# Fitting a minibinder to a bacterio-opsin activator

An exposed patch of leucine, isoleucine and alanine poses an awkward chemical problem. A binder must displace water from those greasy side chains while also accommodating the charged and polar groups around them. The bacterio-opsin activator from Thermotogaceae presents such a site, built mostly from helices.

Target sequence: MILEPRPSNTGKQIEQLATKVLLRSIELLGGLSKLAQHRNLTWLASLARACIAVVLKEEYMKTEKEIAEYLGVSTASVRNMLRANVDVVKEKLADLDKLSEEEKGELKTHTAGAVAKLAYRLVKQEQNTDTLIEGLSAGEAGWSV

Starting 63-residue binder: FHMSPRQQRRLERLAERYPIVTAQIVRKYEKEIRRRGADALASALMDFALDLIEQLIDIFDNN

Computed backbone of the complex, before any changes:
Amino acid sequence: MILEPRPSNTGKQIEQLATKVLLRSIELLGGLSKLAQHRNLTWLASLARACIAVVLKEEYMKTEKEIAEYLGVSTASVRNMLRANVDVVKEKLADLDKLSEEEKGELKTHTAGAVAKLAYRLVKQEQNTDTLIEGLSAGEAGWSV
Amino acid sequence: FHMSPRQQRRLERLAERYPIVTAQIVRKYEKEIRRRGADALASALMDFALDLIEQLIDIFDNN
């Protein structure tokens, strides 16, 4: 079954979280101004697909087939996004100019997937921190860094 | 910063279709875009932000 036509709150939750993950992915890649200077418009599409794929997988437990149907891409593409190695991308993010050279015209699916996975983790960590900041006035633990 | 009439129409169309997504992205980048004023960079950043919104919406519409 494809993802249901949007029930009002579930569809909005997917869209809102995917947007947050995408904005964080852009920060990881050096920010809006850097991407605009490099005219990386094709990267936006690749990154958007990867961010949505990660959200559907991690928040809604969708299968690779269901995600591929949602995105309008092959299951092989989804698999490449979701199996991407975050540790390799962390190393590449230390040198964004080198990454830009390696990913000339379009961000590769595994690179986009790894960036999106890292961004998703940070967004979820941020959400938990925001909750704990409110709870810190009540003495709750959770401030790890 | 003043959006061109074309940029304003595009933003209005995107906001009409996906007000929450559009607002998230505009709110995220509005300070940076406004800070640049009438700079050519500010206009390019607005175009890129509009392109970003459009990429997301194109995916959301296709399912």
């Amino acid at each position: 079954m494809i993802l249901e036509p949007r029930p009002s709150n579930t569809g909005k939750q997917i869209e809102q979280l995917a947007t947050k993950v995408l904005l964080r992915s852009i920060e990881l890649l050096g920010g809006l101004s850097k991407l605009a200077q490099h005219r990386n418009l094709t990267w936006l599409a690749s990154l958007a697909r990867a961010c949505i794929a990660v959200v559907l997988k991690e928040e809604y437990m969708k299968t690779e087939k269901e995600i591929a149907e949602y995105l309008g891409v092959s299951t092989a593409s989804v698999r490449n996004m979701l199996r991407a190695n975050v540790d390799v991308v962390k190393e590449k993010l230390a040198d964004l100019d080198k990454l830009s050279e390696e990913e000339k015209g379009e961000l590769k699916t595994h690179t986009a997937g790894a960036v999106a996975k890292l961004a998703y983790r940070l967004v979820k960590q941020e959400q938990n921190t925001d909750t704990l900041i409110e709870g810190l006035s009540a003495g709750e633990a959770g401030w790890s860094v | 910063f003043h959006m061109s009439p074309r940029q304003q129409r595009r933003l209005e169309r995107l906001a009409e279709r996906y007000p929450i997504v559009t607002a998230q992205i505009v709110r995220k980048y509005e300070k940076e875009i406004r800070r640049r004023g009438a700079d050519a960079l500010a206009s390019a950043l607005m175009d890129f932000a509009l392109d970003l919104i459009e990429q997301l919406i194109d995916i959301f519409d296709n399912n």

The structures and binding effects described here, however plausible, are computed predictions rather than measurements. Each mutant was made from, and compared with, the best design so far, called the template. The binder faced the target mainly with its second and third helices.

## The face of helix 3

Once Gln24→His/Phe48→Asp/Leu52→Asp was introduced, the predicted interaction weakened drastically. No reliable bound structure emerged. Binder Phe48 and Leu52 had covered a patch including target Leu22, Ile26, Leu32 and Leu44, where carboxylates would probably shed water without finding partners. Binder Gln24 had also hydrogen-bonded to the backbone of target Gln16.

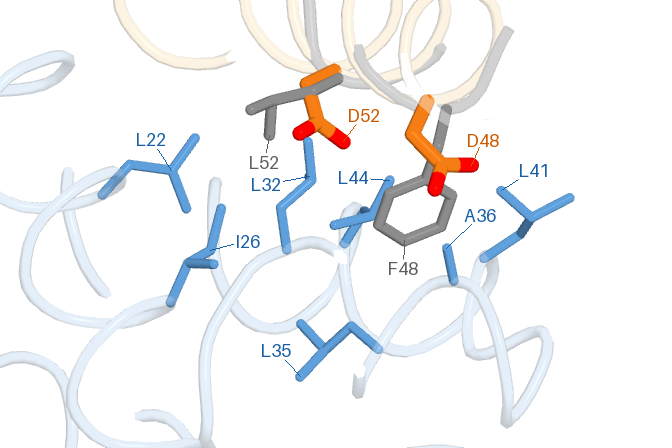
Leu52→Asp and Phe48→Asp overlaid on the template's pose near target Leu22, Leu32 and Leu44, with old side chains gray, new ones orange and target residues blue. These views use one predicted model apiece and draw its polar contacts as dashes; the discussion ignores those that don't recur across predictions.

The short version for Leu52→Ile/Gln55→Lys/Ile59→Glu: likely much worse binding. Its placement was uncertain. Binder Ile59 had rested against target Ala48, Arg49 and Ile52, and Gln55 near target Leu44, so both new charges may have faced too much hydrocarbon.

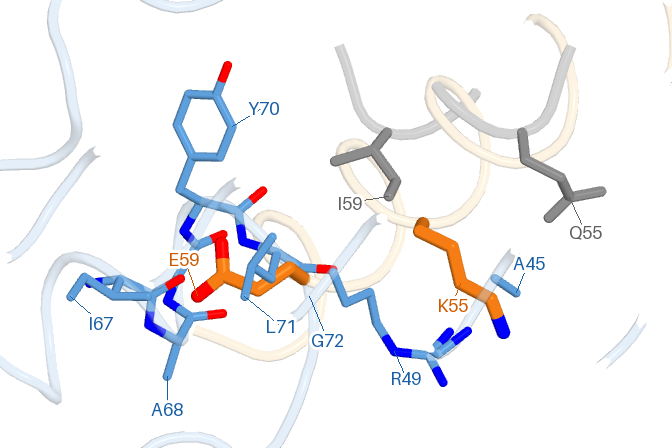
Ile59→Glu and Gln55→Lys overlaid on the template's pose near target Ala45 and Arg49.

In this model, Gln55→Ile appeared to improve binding. The glutamine had only grazed target Leu44 and Ala45, whereas isoleucine settled against both, presumably burying more nonpolar surface. This mutant became the template.

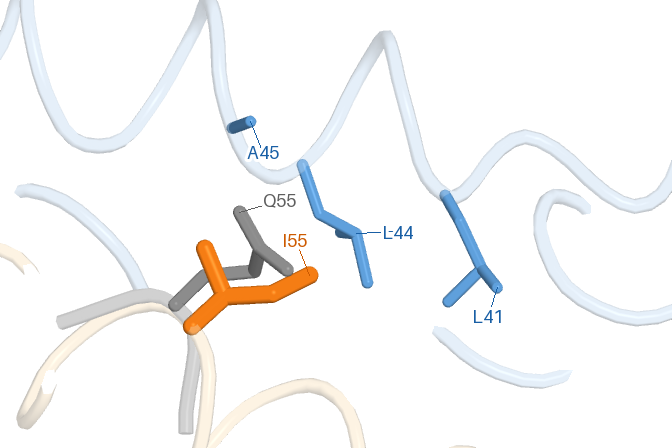
Gln55→Ile beside target Leu41, Leu44 and Ala45.

The predicted effect of Ile20→Val/Leu45→Phe/Phe48→Leu was severely detrimental. With no dependable complex to inspect, shape is one possible cause: leucine could not match the reach of binder Phe48, and a ring at binder position 45 may have crowded target Leu32 and Ser33.

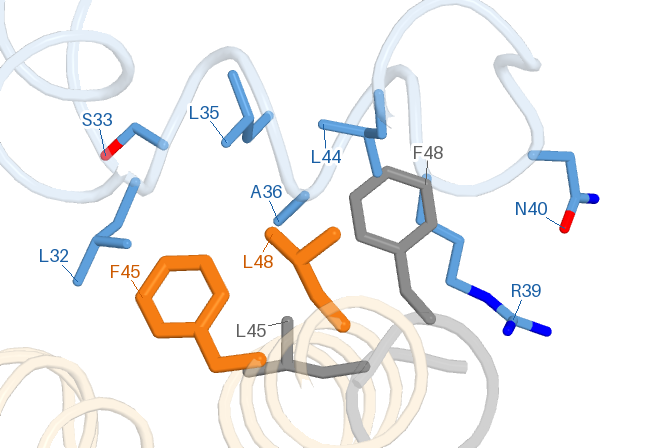
Phe48→Leu and Leu45→Phe near target Leu32, Ser33 and Leu35.

## Around target Glu15 and Thr19

Judged against the template, Tyr18→His/Lys28→Ala/Leu56→Val was predicted to be roughly neutral. Binder His18 only brushed target Glu15, Ala28 kept touching target Leu23 but gave up the salt bridge to Glu27, and Val56 sat more loosely against target Thr19 and Leu22. These losses were apparently affordable, but the template stayed.

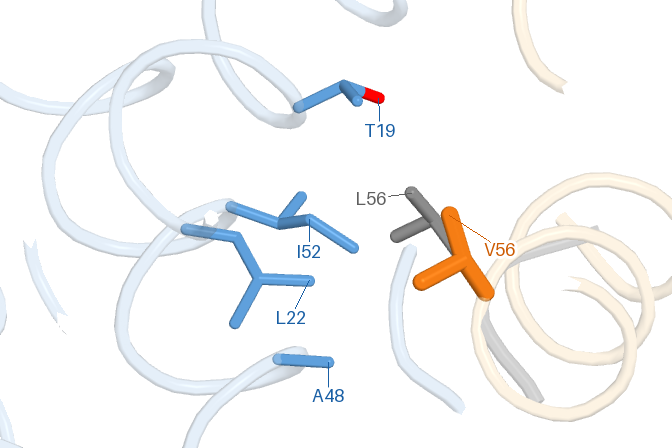
Leu56→Val among target Thr19, Leu22, Ala48 and Ile52.

The Ile20→Val/Ile59→Arg/Phe60→Ile mutant was expected to lose a great deal of affinity. It found no convincing position. Binder Ile59 and Phe60 had shared target Ile52, a contact that a charge and a smaller side chain might both disturb.

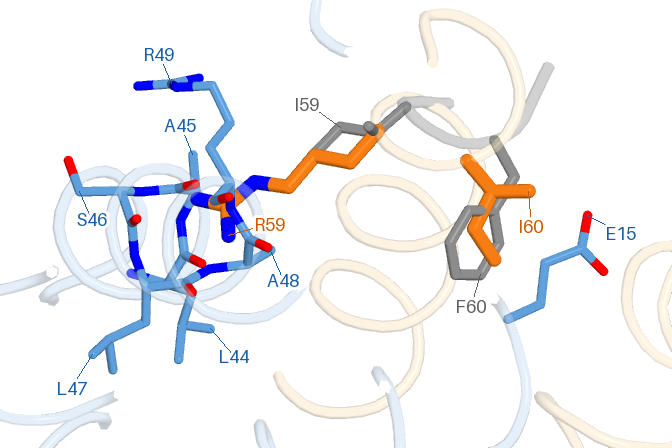
Ile59→Arg and Phe60→Ile overlaid on the template's pose near target Glu15, Ala48 and Arg49.

With Ala49→Tyr/Leu56→Trp/Phe60→Asn in place, the modelled interaction weakened sharply. The docking was unreliable, perhaps because large rings now occupied small spaces near target Leu32 and Leu22, while binder position 60 had lost the ring that covered target Ile52.

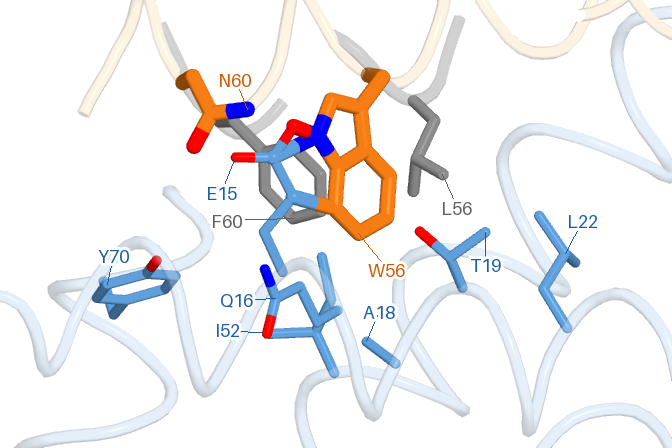
Leu56→Trp and Phe60→Asn near target Thr19, Leu22 and Ile52.

For Tyr18→Arg/Ile20→Thr/Arg36→Lys, the verdict was likely better binding. Binder Arg18 added a salt bridge to target Glu15, which tyrosine had merely leaned on. Binder Thr20 preserved the contact with target Gln16, and Lys36 turned a faint touch of target Ser33 into a hydrogen bond. All three were carried forward.

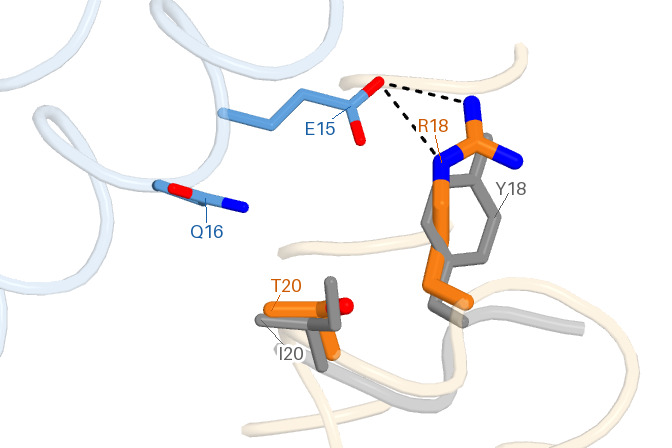
Tyr18→Arg and Ile20→Thr beside target Glu15 and Gln16.

Arg18→Tyr appeared to leave the binder far worse at binding in the model. This lone reversal removed the charge facing target Glu15, and no trustworthy complex remained. The salt bridge probably mattered here, although earlier templates had docked with tyrosine, so the size of the loss may depend on neighboring residues.

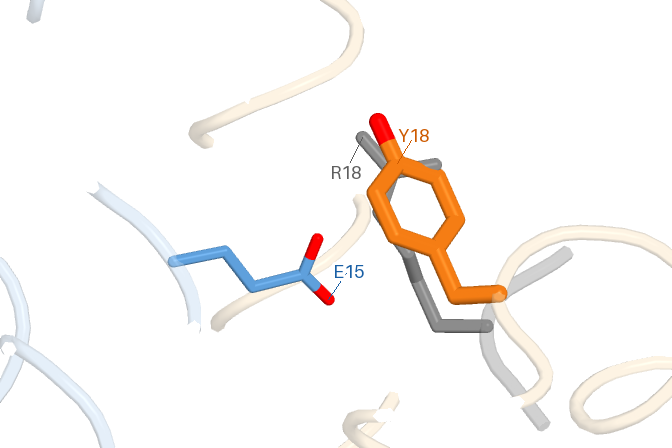
Arg18→Tyr beside target Glu15.

## The hydrophobic stripe

The computed effect of Leu45→Gln/Phe60→Ala/Asn63→Ser was strongly unfavorable. Binder Gln45 gained a hydrogen bond to target Ser33, and Ser63 still met target Tyr70. However, binder Ala60 no longer reached target Ile52, and contacts loosened elsewhere. The new bond evidently could not compensate.

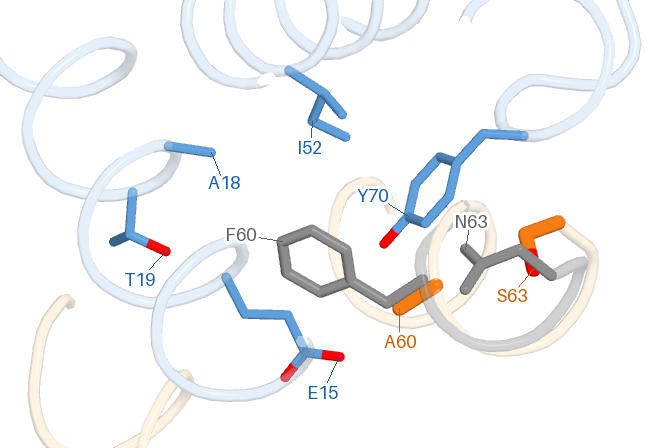
Phe60→Ala and Asn63→Ser near target Glu15, Ile52 and Tyr70.

Relative to the template, Leu56→Asn brought a large predicted reduction in binding. No credible complex formed. Binder Leu56 had lain against target Thr19 and Leu22. Since the smaller valine had been tolerated, the likely problem was burying a polar amide.

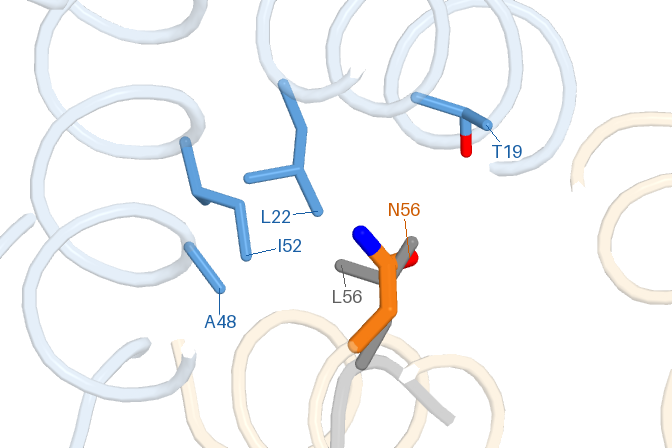
Leu56→Asn overlaid on the template's pose among target Thr19, Leu22, Ala48 and Ile52.

Leu45→Val/Leu52→Phe/Phe60→Trp was expected to forfeit much of the template's affinity. The bound arrangement was unresolved, even though every replacement was hydrophobic. Valine may have fallen short of target Leu32, or the bigger rings may have crowded target Leu22 and Ile52.

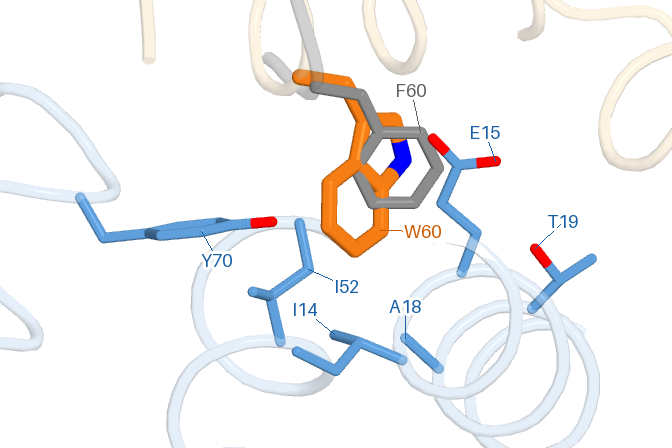
Phe60→Trp near target Glu15, Ile52 and Tyr70.

After Gln24→Val/Phe48→Lys/Ile55→Lys, predicted binding fell steeply. The model offered no settled placement. Binder Phe48 and Ile55 had both covered target Leu41 and Leu44, where lysines would probably pay heavily for losing water, and nearby target Arg39 might repel them.

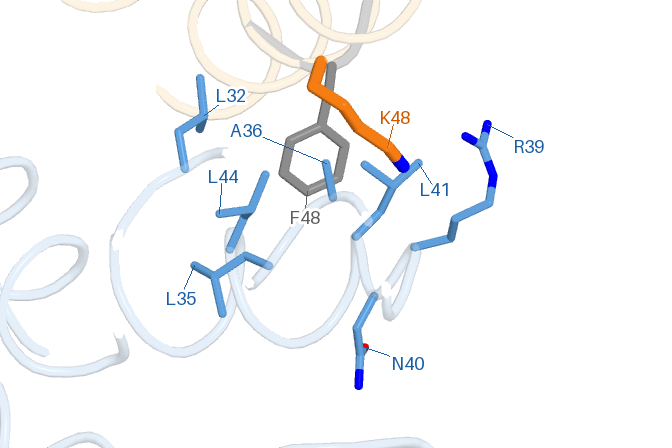
Phe48→Lys overlaid on the template's pose near target Leu32, Arg39, Leu41 and Leu44.

## Helix 2 and its neighbors

In brief, Lys28→Ala/Lys31→Arg/Leu56→Val meant likely better binding. Again binder Ala28 surrendered the salt bridge to target Glu27, and Val56 made only light contacts. Binder Arg31 just reached Glu27, while binder Glu32 moved against target Leu32 and Ser33. These contacts hardly explain the gain, and Arg31 cannot take sole credit because the template had changed since the other two were tried. This mutant became the template.

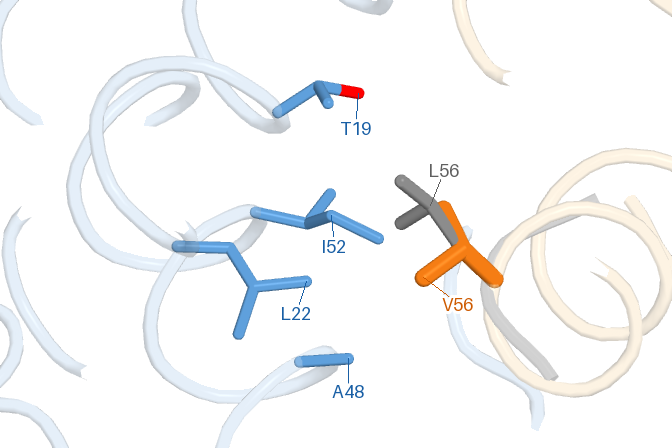
Leu56→Val among target Thr19, Leu22, Ala48 and Ile52.

In the model, Thr20→Ile/Gln24→Met/Ile53→Ala left the binder worse at binding. Binder Ile20 and Met24 reached further, to target Lys12 and Lys20 respectively, but methionine could not keep the hydrogen bond to the backbone of target Gln16. Binder position 53 had no lasting target contact, so trimming it may have affected the binder's own packing.

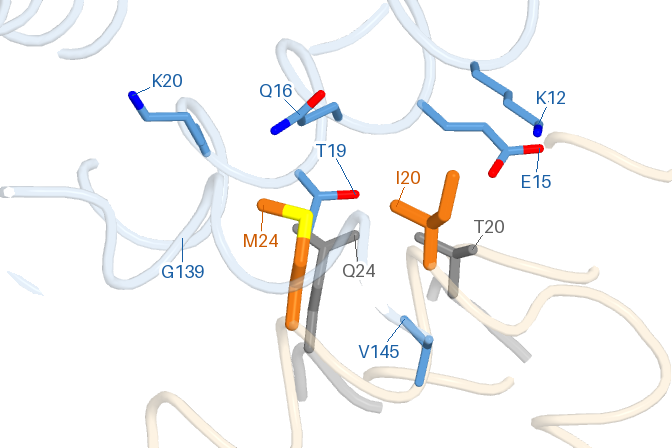
Gln24→Met and Thr20→Ile near target Lys12, Gln16, Thr19 and Lys20.

The predicted effect of Arg18→His/Gln24→Met/Asn63→Gln was about neutral. Binder His18 replaced the salt bridge to target Glu15 with a hydrogen bond. Binder Met24 and Gln63 kept touching target Gln16 and Tyr70 without the former hydrogen bonds, suggesting that neither bond was essential. The template was retained.

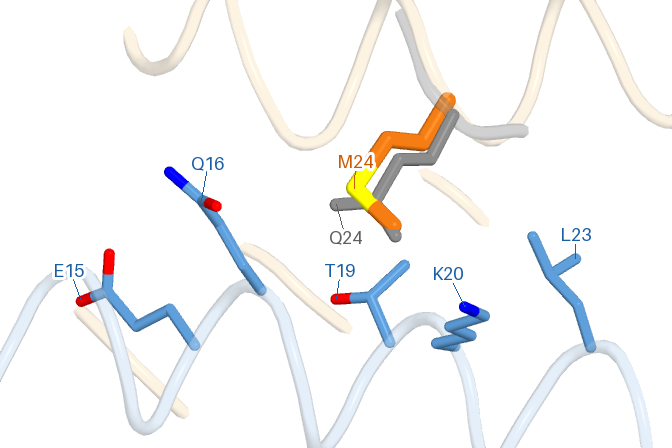
Gln24→Met beside target Gln16, Thr19 and Lys20.

## Around target Leu32

Measured against the template's prediction, Tyr29→Phe reduced computed binding. The binder's ring sat closer to target Leu32, but binder Leu45 and Phe48 lost hold of that leucine, and binder Glu32 lost its hydrogen bond to the backbone of target Ser33. The hydroxyl may have helped position this cluster.

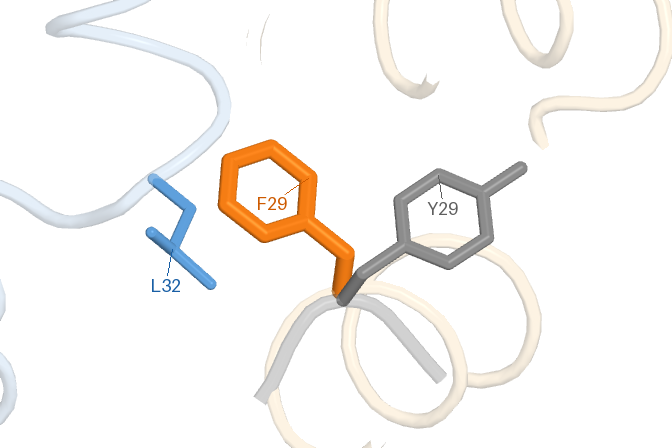
Tyr29→Phe beside target Leu32.

The Tyr29→Phe/Asp39→Gly/Met46→Leu mutant was predicted to lose affinity. This time binder Phe29 only skimmed target Leu32, as tyrosine had, and the other two positions stayed off the interface. The contacts reveal little, but the result agreed with that of Tyr29→Phe alone.

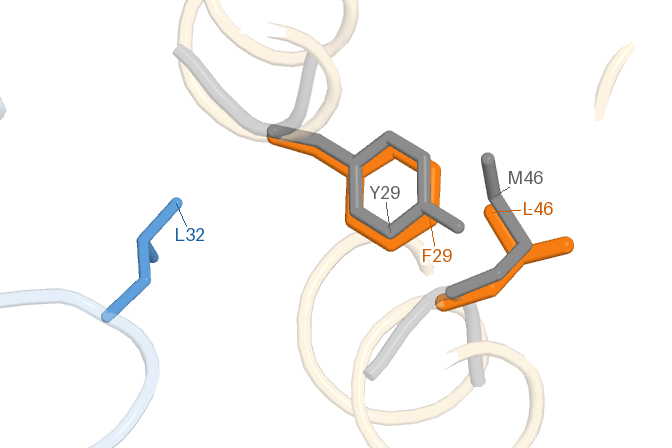
Tyr29→Phe and Met46→Leu, with target Leu32.

Once Ala44→Ser/Leu45→Gln/Phe60→Tyr was introduced, the modelled interaction weakened. Binder Tyr60 still covered target Ile52 and added hydrogen bonds to target Glu15 and Thr19, while binder Ser44 grazed target Arg39. Yet binder Gln45 and Phe48 both lost target Leu32, which may have outweighed those gains.

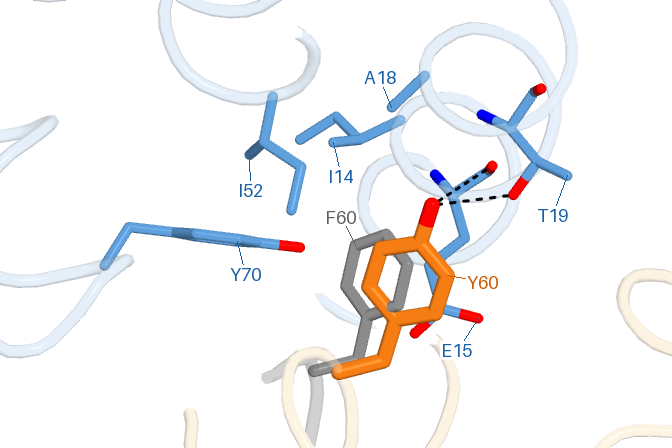
Phe60→Tyr near target Glu15, Thr19, Ile52 and Tyr70.

## What the target wants

The best design carried Tyr18→Arg/Ile20→Thr/Lys28→Ala/Lys31→Arg/Arg36→Lys/Gln55→Ile/Leu56→Val. It was predicted to bind far better than the starting design, with a confidently modelled interface.

Final sequence: FHMSPRQQRRLERLAERRPTVTAQIVRAYEREIRRKGADALASALMDFALDLIEIVIDIFDNN

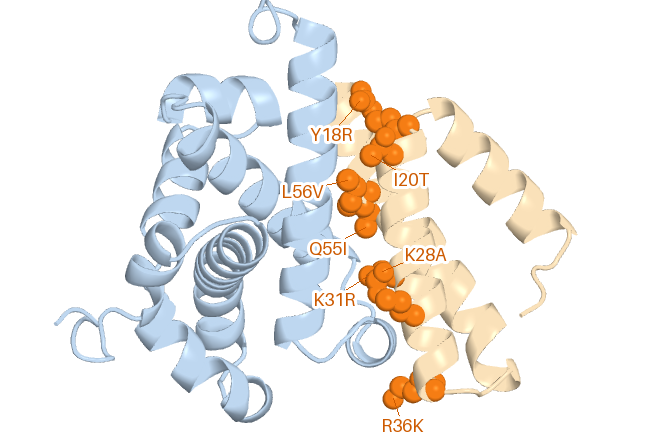
The final complex, with the target pale blue, the binder pale orange and side chains that differ from the start shown as orange spheres.

The predictions favor a well-fitted hydrophobic stripe along binder helix 3. Binder Leu45 and Phe48 cover the patch around target Leu32, Ile55 meets target Leu41 and Ala45, and Ile59 and Phe60 share target Ile52. Binder position 56 suits leucine or valine, and every template kept Leu52. Single mutations support nonpolar side chains at 55 and 56, while the evidence for the rest comes from combinations.

At the rim, the predictions favor a polar partner for target Glu15 at binder position 18, preferably arginine, though histidine was tolerated in one combination. They also favor tyrosine over phenylalanine at binder position 29. Binder Gln24, Glu32 and Asn63 supply hydrogen bonds, and Asp51 pairs with target Arg39, whereas the Lys28 salt bridge was dispensable.

The models argue against charges in the stripe, large changes of bulk within it, and trading its hydrophobic contacts for extra hydrogen bonds.